# Mutating an antibody Fv against a phage minor tail protein

An arginine on one strand of the target lay within reach of all three heavy-chain CDRs of the starting antibody. The target was a minor tail protein from an unclassified Caudoviricetes phage, possibly a single domain of it.

Target sequence: MNYTQDSTDQYMRDILVEELTPDAADNALTALSTLTSLYPGVFPSNRTFVRPHHDPTASGPSGVRFVVYGDEGVLRSIYLPGTDLRNVAHAIEAVSLWASVWILDSAA

Starting Fv: VH: EVQLVESGGGLVQPGGSLRLSCAASGFSIRNYDMHWVRQAPGKGLEWVAYIPIFAGLTDYADSVKGRFTISADTSKNTAYLQMNSLRAEDTAVYYCAREFYSTDGVDEDGLGYWGQGTLVTVSS VL: DIQMTQSPSSLSASVGDRVTITCRASQDISSYLAWYQQKPGKAPKLLIYSASTLQSGVPSRFSGSGSGTDFTLTISSLQPEDFATYYCQQDYKTRLTFGQGTKVEIK

The predicted pose of the binder on its target:
């Protein structure tokens, strides 16, 4: 069975809404789409994913991890706190900052 | 409280098969990558297998590839290691482990949660 | 795969001693290095991740340093409960690898 990008996005959304509000899940998916659209060579859409992550020490809402399964088995990820997911502009800004660090590291 | 409990170890002859289980509690395994790590008697730690939350990206140590299969059943919150064509050098304590993920940004974390292990002995 | 080489393989020390264990990676792994403590009959315990960050609940006498290929675990004042085997481990790649271990024994 071959999965389309739409079915992968639906699976990610199903996982996200178990821990997040629908709005936070949609903001996380929009941030993911922005990242993969702006930097497809470093963050290919078929190898870049987002999943929920709860910090048990935090009093705020659950956050997410963006994960890249890169070449030669390199795995990179970054945590965005739930407070960044309440506003799509802040989520995109945070992801873009992460992407710029990762792009510089990958160029080495 | 995060807990991992391995089971299914025992004595088996060379060429035999065994299935290890790792029952998880305190978290959902669908949200975390899971590992198996083994330790032969008196020896160091050897990574065996990895199953990420997105299926199809499993990986194995060269020493077990083609013989071992890692899998998970999210409805039972349990990971598995199917071991086939067992050899004497597979004798070890087998641990399941979950990555520790900090909230400090970039993921540079190790294996923060371990079970107590289950012994597999492969002997004629 | 990335090879991890620890030094020394074993050492003898007294309570109160400063202990240093080194770990070398066969390639640049940035700061993707963890340290574990293991006592006989027990599972490994994560001490340090990201080369230098202490896991919650780990005493401050433990510290880690290094980046790239050369890493150090230091115990500033060895305590009776610190006699154990220590492992370094890279998580730069999903195919994890461990050092061979360093056994710290009472003198």
């Amino acid at each position: 069975m071959n999965y389309t990008q739409d079915s992968t996005d639906q699976y990610m959304r199903d996982i996200l809404v178990e821990e997040l509000t629908p709005d936070a899940a949609d903001n996380a998916l929009t941030a993911l789409s922005t990242l993969t659209s702006l930097y497809p060579g470093v963050f290919p859409s078929n190898r870049t994913f987002v999943r929920p992550h709860h910090d048990p020490t935090a009093s705020g809402p659950s956050g997410v991890r963006f994960v890249v399964y890169g070449d030669e088995g390199v795995l990179r990820s970054i945590y965005l706190p739930g407070t960044d997911l309440r506003n799509v502009a802040h989520a995109i800004e945070a992801v873009s900052l992460w992407a710029s660090v990762w792009i510089l590291d990958s160029a080495a | 409280e995060v807990q991992l409990v391995e089971s299914g170890g025992g004595l088996v002859q060379p060429g035999g098969s065994l299935r290890l289980s790792c029952a998880a509690s305190g978290f959902s395994i669908r949200n975390y990558d899971m590992h198996w790590v083994r330790q032969a008697p008196g020896k160091g730690l050897e990574w065996v297998a990895y199953i990420p939350i997105f299926a199809g990206l499993t990986d194995y140590a060269d020493s077990v590839k083609g013989r071992f299969t890692i899998s998970a059943d999210t409805s039972k919150n349990t990971a598995y290691l199917q071991m086939n064509s067992l050899r004497a050098e597979d004798t070890a304590v087998y641990y399941c482990a979950r990555e520790f993920y900090s909230t400090d940004g970039v993921d540079e974390d190790g294996l923060g949660y371990w079970g107590q292990g289950t012994l597999v002995t492969v002997s004629s | 795969d990335i090879q991890m080489t620890q030094s020394p393989s074993s050492l003898s020390a007294s309570v109160g001693d400063r202990v240093t264990i080194t770990c070398r990676a066969s390639q640049d792994i940035s700061s993707y290095l963890a340290w574990y403590q293991q006592k006989p009959g027990k599972a490994p315990k994560l001490l340090i991740y990201s080369a230098s960050t202490l896991q919650s609940g780990v005493p401050s006498r433990f510290s880690g340093s290094g980046s790239g290929t050369d890493f150090t675990l230091t115990i500033s004042s060895l305590q009776p409960e610190d006699f154990a085997t220590y492992y370094c481990q890279q998580d730069y790649k999903t195919r994890l690898t461990f050092g061979q271990g360093t056994k710290v024994e009472i003198k």

Every structure and outcome here came from prediction, and none was measured at the bench. Numbering runs sequentially along each chain and follows no antibody scheme. Each candidate was built on the baseline, the best design up to that point, and compared with it.

Candidate 1. Heavy-chain I53L was paired with light-chain K93R. The isoleucine had packed on that central arginine, target R51, while the lysine had formed a salt bridge with target E72 and rested on G73 and V74. The modelled interaction became much weaker. No reliable pose emerged, so the loss could not be traced to either mutation.

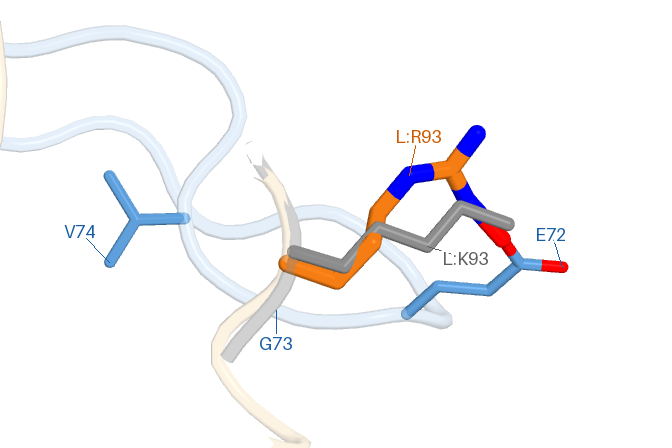
Light-chain K93R near target E72, G73 and V74, with the old side chain gray, the new one orange and target residues blue. In every panel, a dashed line is a polar contact in that particular model; only those that persist from model to model count as bonds in the text.

Candidate 2. Heavy-chain N31M/V106S came with light-chain T94S. N31 had made a backbone hydrogen bond to target R51, V106 had touched target I78 and W98, and T94 had hydrogen-bonded to target G73 and packed on L75. By the model, this candidate was less likely to bind. Its placement was uncertain, although lost nonpolar packing at the two serines was a plausible cost.

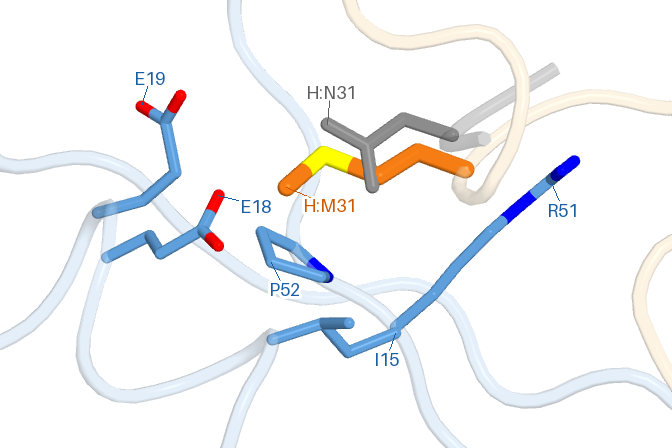
Heavy-chain N31M with target I15, E18, E19, R51 and P52.

Candidate 3. Heavy-chain Y50L/Y101H and light-chain Y32W replaced three tyrosines. Y50 had grazed target Y69, Y101 had hydrogen-bonded to target R51 and H53 and packed on both and on R65, and light-chain Y32 had bonded to and lain against target R76. The modelled interaction weakened. No dependable pose showed whether the missing hydroxyls or the altered shapes were responsible.

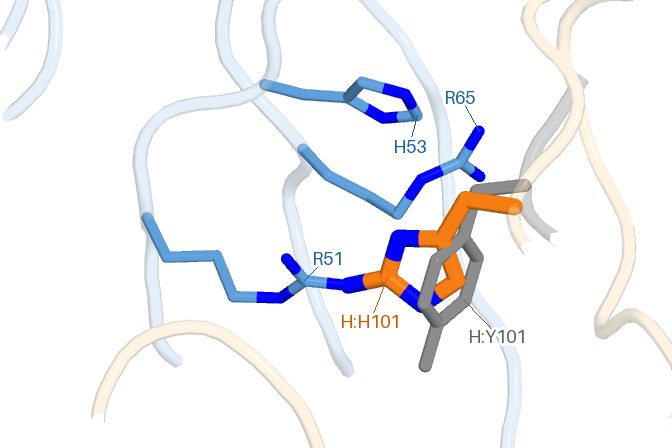
Heavy-chain Y101H with target R51, H53 and R65.

Candidate 4. Heavy-chain I53L/F100Y changed the isoleucine on target R51 and a phenylalanine with no persistent target contact. The model made binding far less likely and could not settle on a pose. I53L was shared with candidate 1, which cast suspicion on it: moving the side-chain branch may have disturbed the fit of CDR-H2.

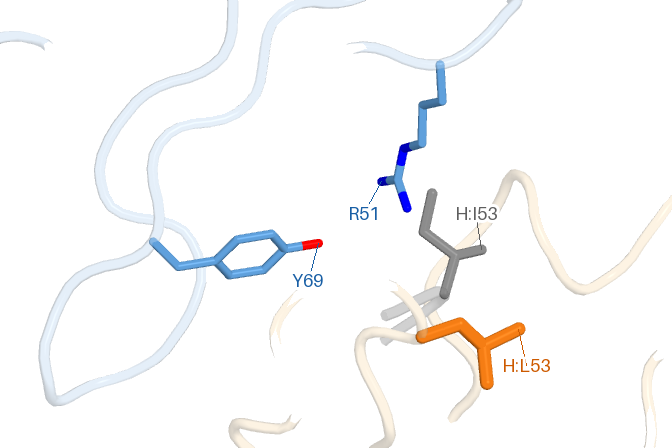
Heavy-chain I53L with target R51 and Y69.

Candidate 5. Heavy-chain G105L joined light-chain Y32W. The glycine had paired backbone to backbone with target Y79, and the tyrosine had engaged target R76. A much weaker modelled interaction followed, without a trustworthy pose. Leucine may have restricted a backbone shape that glycine allowed, but the tryptophan could also have been at fault.

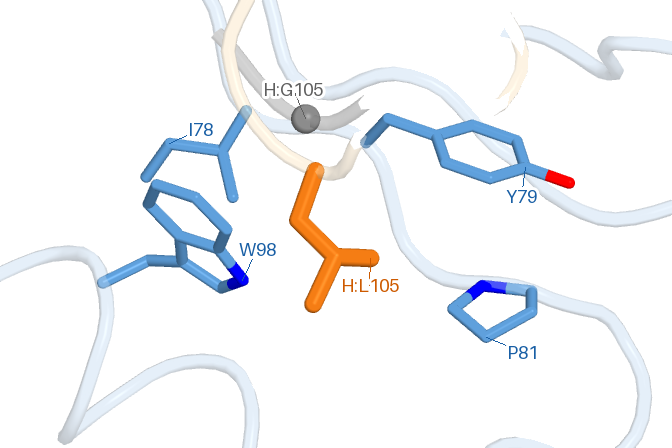
Heavy-chain G105L with target I78, Y79, P81 and W98.

Candidate 6. Light-chain K93R was tried alone, at the lysine bridging to target E72. The predicted chance of binding stayed about level, and the baseline stood. Arginine kept the salt bridge, bonded to the E72 backbone and packed on target E72 and V74. Either positive side chain seemed to suit, which pointed further toward I53L in candidate 1.

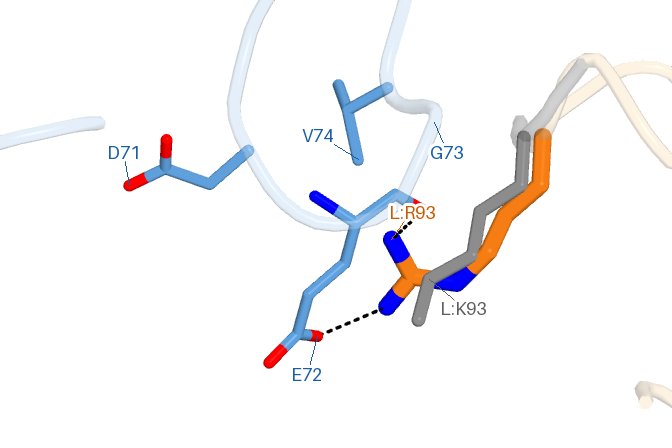
Light-chain K93R with target D71, E72, G73 and V74.

Candidate 7. Heavy-chain I53L/F100Y/E108N altered the isoleucine on target R51 and two CDR-H3 residues without lasting contacts. The modelled interaction grew stronger, and all three mutations entered the baseline. N108 hydrogen-bonded to the backbone of target L75, while L53 only brushed target Y3 and Y11, and Y100 brushed H53. Light-chain Y92 gained a backbone pairing with L75, though light-chain K93 lost its salt bridge. Only E108N separated this from candidate 4, so it made the difference in this background, probably because a short, neutral amide suited the exposed strand backbone better than a carboxylate.

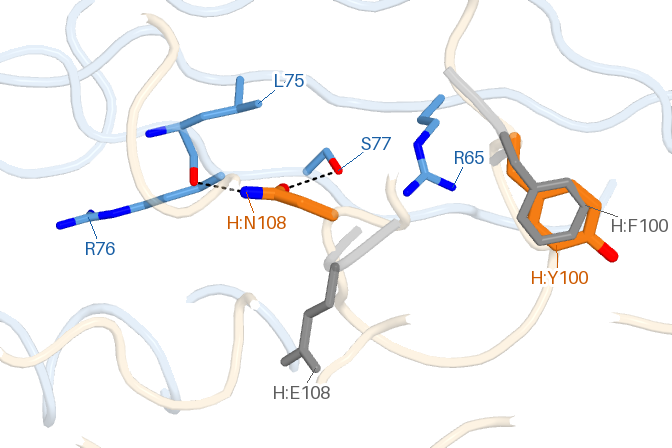
Heavy-chain E108N and F100Y with target R65, L75, R76 and S77.

Candidate 8. Heavy-chain S102T/N108L changed a serine with a backbone hydrogen bond to target R65 and the asparagine bonded to target L75. Binding became far less likely, by the model, and no credible pose remained. A leucine side chain cannot make the asparagine's hydrogen bond, which offered one explanation, though the added branch at 102 was not tested separately.

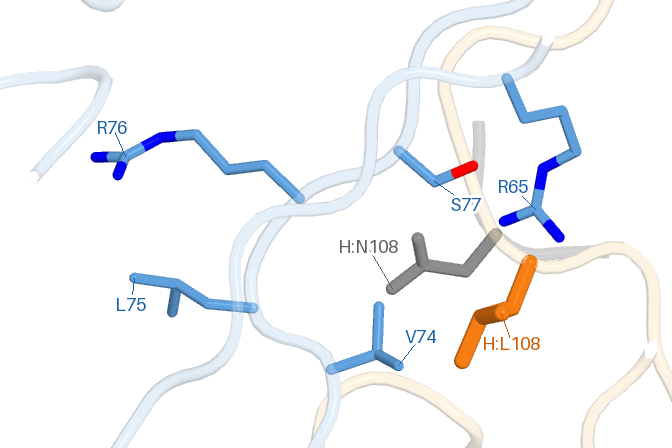
Heavy-chain N108L with target R65, V74, L75, R76 and S77.

Candidate 9. In heavy-chain Y32W/Y50K, the first tyrosine had hydrogen-bonded to and packed on target H53, and the second had skimmed target Y69. The modelled interaction got weaker. W32 kept the packing without the bond, K50 only grazed target Y69 and L75, and heavy-chain Y101 let go of target R51. Either the lost hydroxyl at 32 or a new positive charge facing an arginine-rich surface could have contributed.

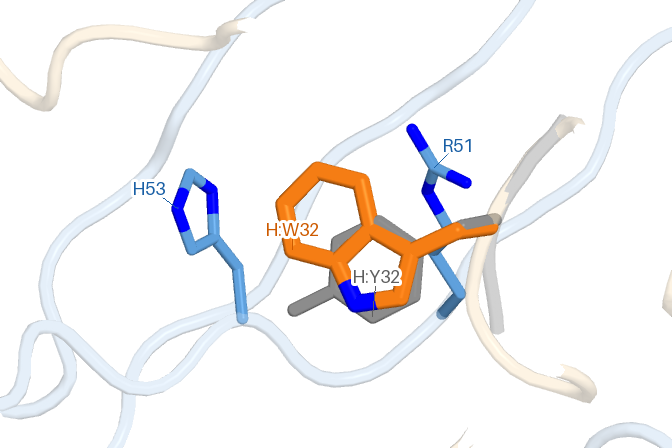
Heavy-chain Y32W with target R51 and H53.

Candidate 10. Heavy-chain Y32G removed the side chain that met target H53. The model rated this candidate less likely to bind. Glycine barely reached target R51, and backbone bonds to target R65, S77 and L75 disappeared, despite some gains elsewhere. Together with candidate 9, this suggested that tyrosine suited the histidine by supplying both ring and hydroxyl.

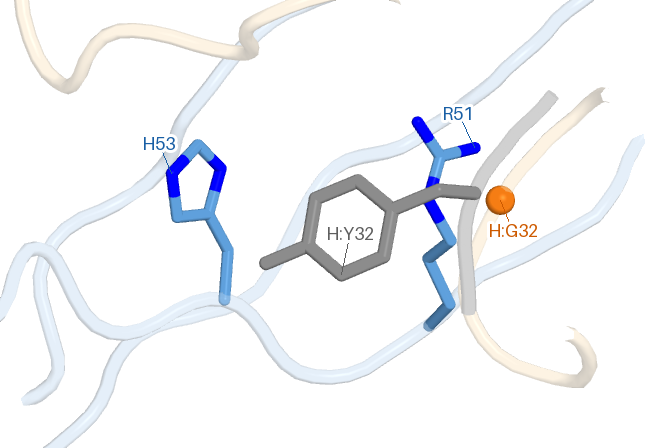
Heavy-chain Y32G with target R51 and H53.

Candidate 11. Heavy-chain F54D replaced a ring that had packed on target F49, R51 and Y69. The modelled interaction strengthened, and D54 was carried forward. The aspartate still touched F49 and formed a salt bridge with R51. Contacts around that arginine rearranged: heavy-chain R30 gained a backbone bond to it, while heavy-chain D33 lost its salt bridge and Y101 its hydrogen bond. A negative charge near R51 was apparently worth more than the aromatic packing.

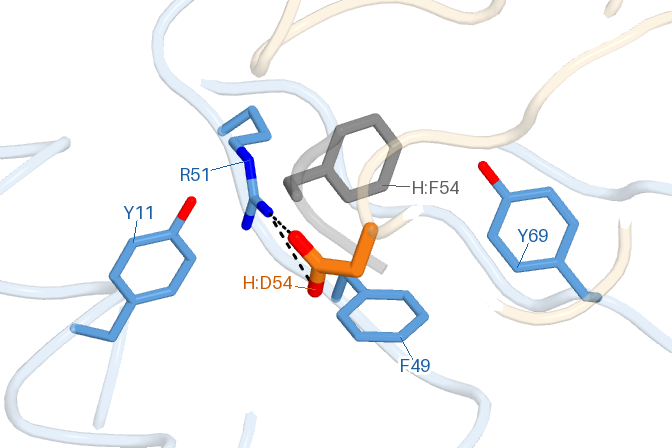
Heavy-chain F54D with target Y11, F49, R51 and Y69.

Candidate 12. Heavy-chain G56N/V106D changed two residues that had no steady hold on the target in this baseline. By the model, the candidate was more likely to bind, and both mutations were kept. N56 stayed clear of the target and D106 only skimmed target S77 and I78, but heavy-chain N108 now packed on target L75 and light-chain Y32 regained target R76. The mutated residues' own contacts did not explain the gain, and neither could be credited alone.

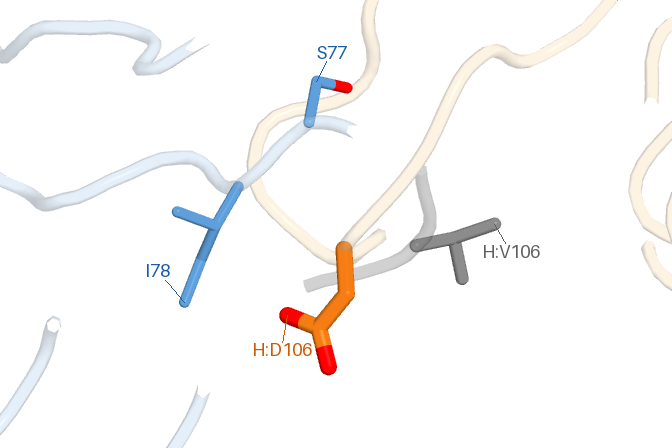
Heavy-chain V106D with target S77 and I78.

Candidate 13. Heavy-chain P52L/L53M/L57M reworked CDR-H2. P52 had rested on target Y69, and L57 on target R47 and Y69. L53 had by now settled among target F49, R51, V67 and Y69, with a backbone bond to Y69. The modelled interaction came out weaker. The pose shifted: L52 reached target Y69, G73 and V74, M53 lost steady contact, and M57 only grazed target G70, D71 and G73. Heavy-chain D54 recovered an R51 salt bridge that the baseline had lost, but this apparently did not offset the disrupted packing.

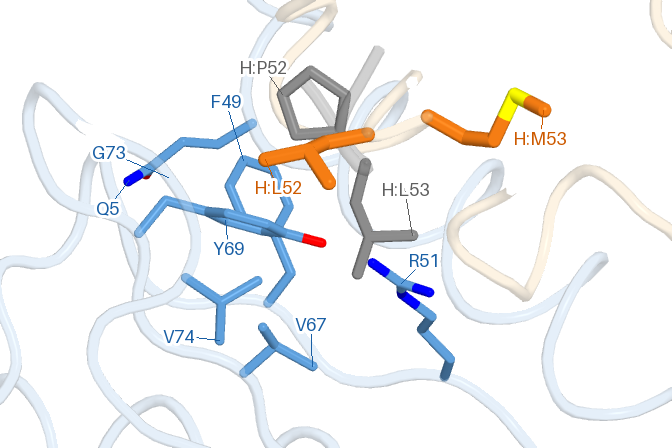
Heavy-chain L53M and P52L with target Q5, F49, R51, V67, Y69, G73 and V74.

Candidate 14. Heavy-chain R30E/L53S/L57I changed both leucines beside target Y69 and an arginine that packed on target I15, bridged to E18 and made a backbone bond to R51. The model judged binding much less likely and gave no firm pose. Glutamate facing E18 would be expected to repel, and serine would leave the leucine's nonpolar patch uncovered, but the effects could not be separated.

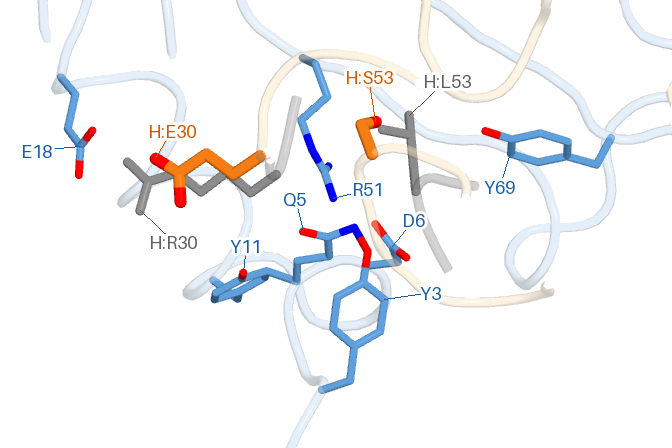
Heavy-chain L53S and R30E, laid onto the earlier design's pose, with target Y3, Q5, D6, Y11, E18, R51 and Y69.

Candidate 15. Light-chain K93R returned, with the lysine now bonded to the backbone of target E72 and packed on G73 and V74. The modelled interaction was essentially unchanged, so lysine stayed. Arginine packed on target E72 and G73 and restored the salt bridge, which seemingly did no more than replace the contacts given up.

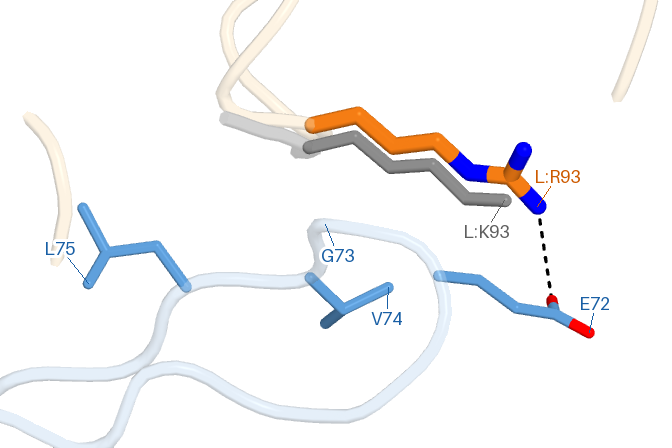
Light-chain K93R with target E72, G73, V74 and L75.

Candidate 16. Heavy-chain R30L altered only the arginine spanning target I15, E18 and R51. The modelled interaction weakened sharply, and the complex could not be placed with confidence. Leucine offered nonpolar surface but neither charge nor the same reach, so the E18 salt bridge probably mattered. This also fitted candidate 14.

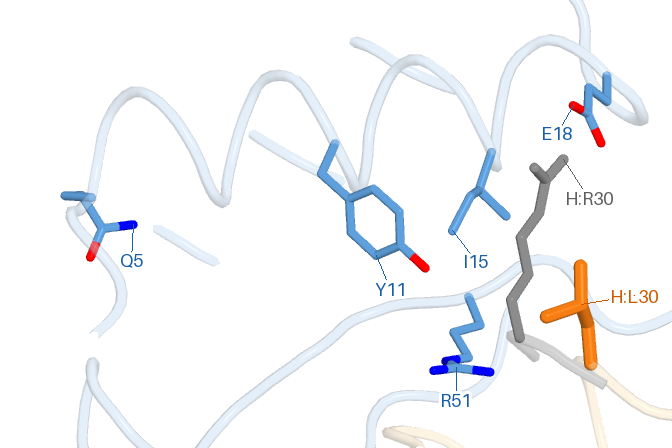
Heavy-chain R30L with target Q5, Y11, I15, E18 and R51.

Candidate 17. Heavy-chain L57A shortened the side chain lying on target R47 and Y69. The result was less likely to bind, by the model. Alanine made no lasting contact, and heavy-chain N108 slipped off target L75. The methyl group was probably too short to cover the surface that leucine had.

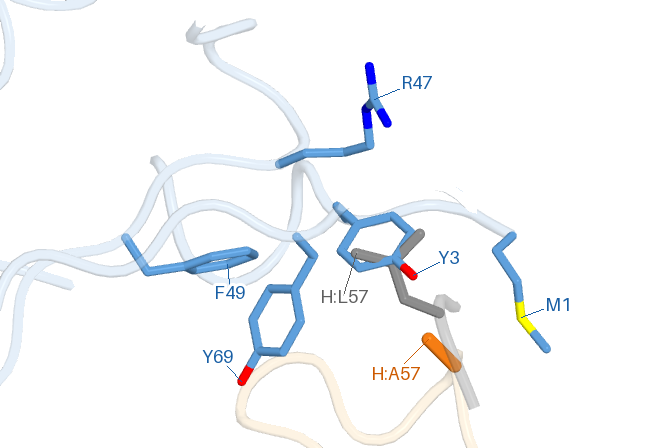
Heavy-chain L57A with target M1, Y3, R47, F49 and Y69.

The best design was candidate 12, carrying heavy-chain I53L/F54D/G56N/F100Y/V106D/E108N and the original light chain. Its interface was confidently predicted, and its modelled interaction was far stronger than that of the start.

Final Fv: VH: EVQLVESGGGLVQPGGSLRLSCAASGFSIRNYDMHWVRQAPGKGLEWVAYIPLDANLTDYADSVKGRFTISADTSKNTAYLQMNSLRAEDTAVYYCAREYYSTDGDDNDGLGYWGQGTLVTVSS VL: DIQMTQSPSSLSASVGDRVTITCRASQDISSYLAWYQQKPGKAPKLLIYSASTLQSGVPSRFSGSGSGTDFTLTISSLQPEDFATYYCQQDYKTRLTFGQGTKVEIK

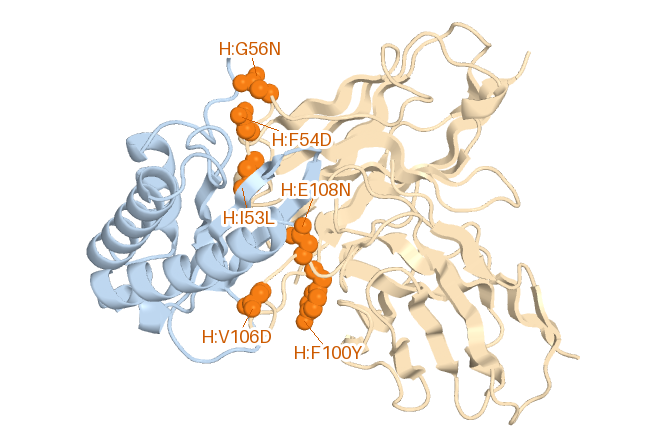
The final complex, with the target pale blue, the binder pale orange and side chains that differ from the start as orange spheres.

The predictions favored a long, positive side chain at heavy-chain 30 against target I15 and E18, and tyrosine at heavy-chain 32 against target H53. Around target F49 and Y69 they favored leucine at heavy-chain 57 and, once N108 was present, accommodated leucine at 53. Aspartate was preferred to phenylalanine at heavy-chain 54 near target R51, although its salt bridge was absent from the final model. Beside target L75, they favored a small, neutral amide at heavy-chain 108.

Heavy-chain Y101 and T103 covered target H53, R65, D55 and Y79, while light-chain Y32, Y92 and T94 held the target strand from G73 to R76, though none was tested alone. Light-chain 93 accepted lysine or arginine near target E72. The clearest things to avoid, by the predictions, were removing the charge at heavy-chain 30 and stripping the side chains at heavy-chain 32 or 57. Leucine at heavy-chain 105 or 108 and a broad reworking of CDR-H2 were also disfavored, but were tested only as combined mutations.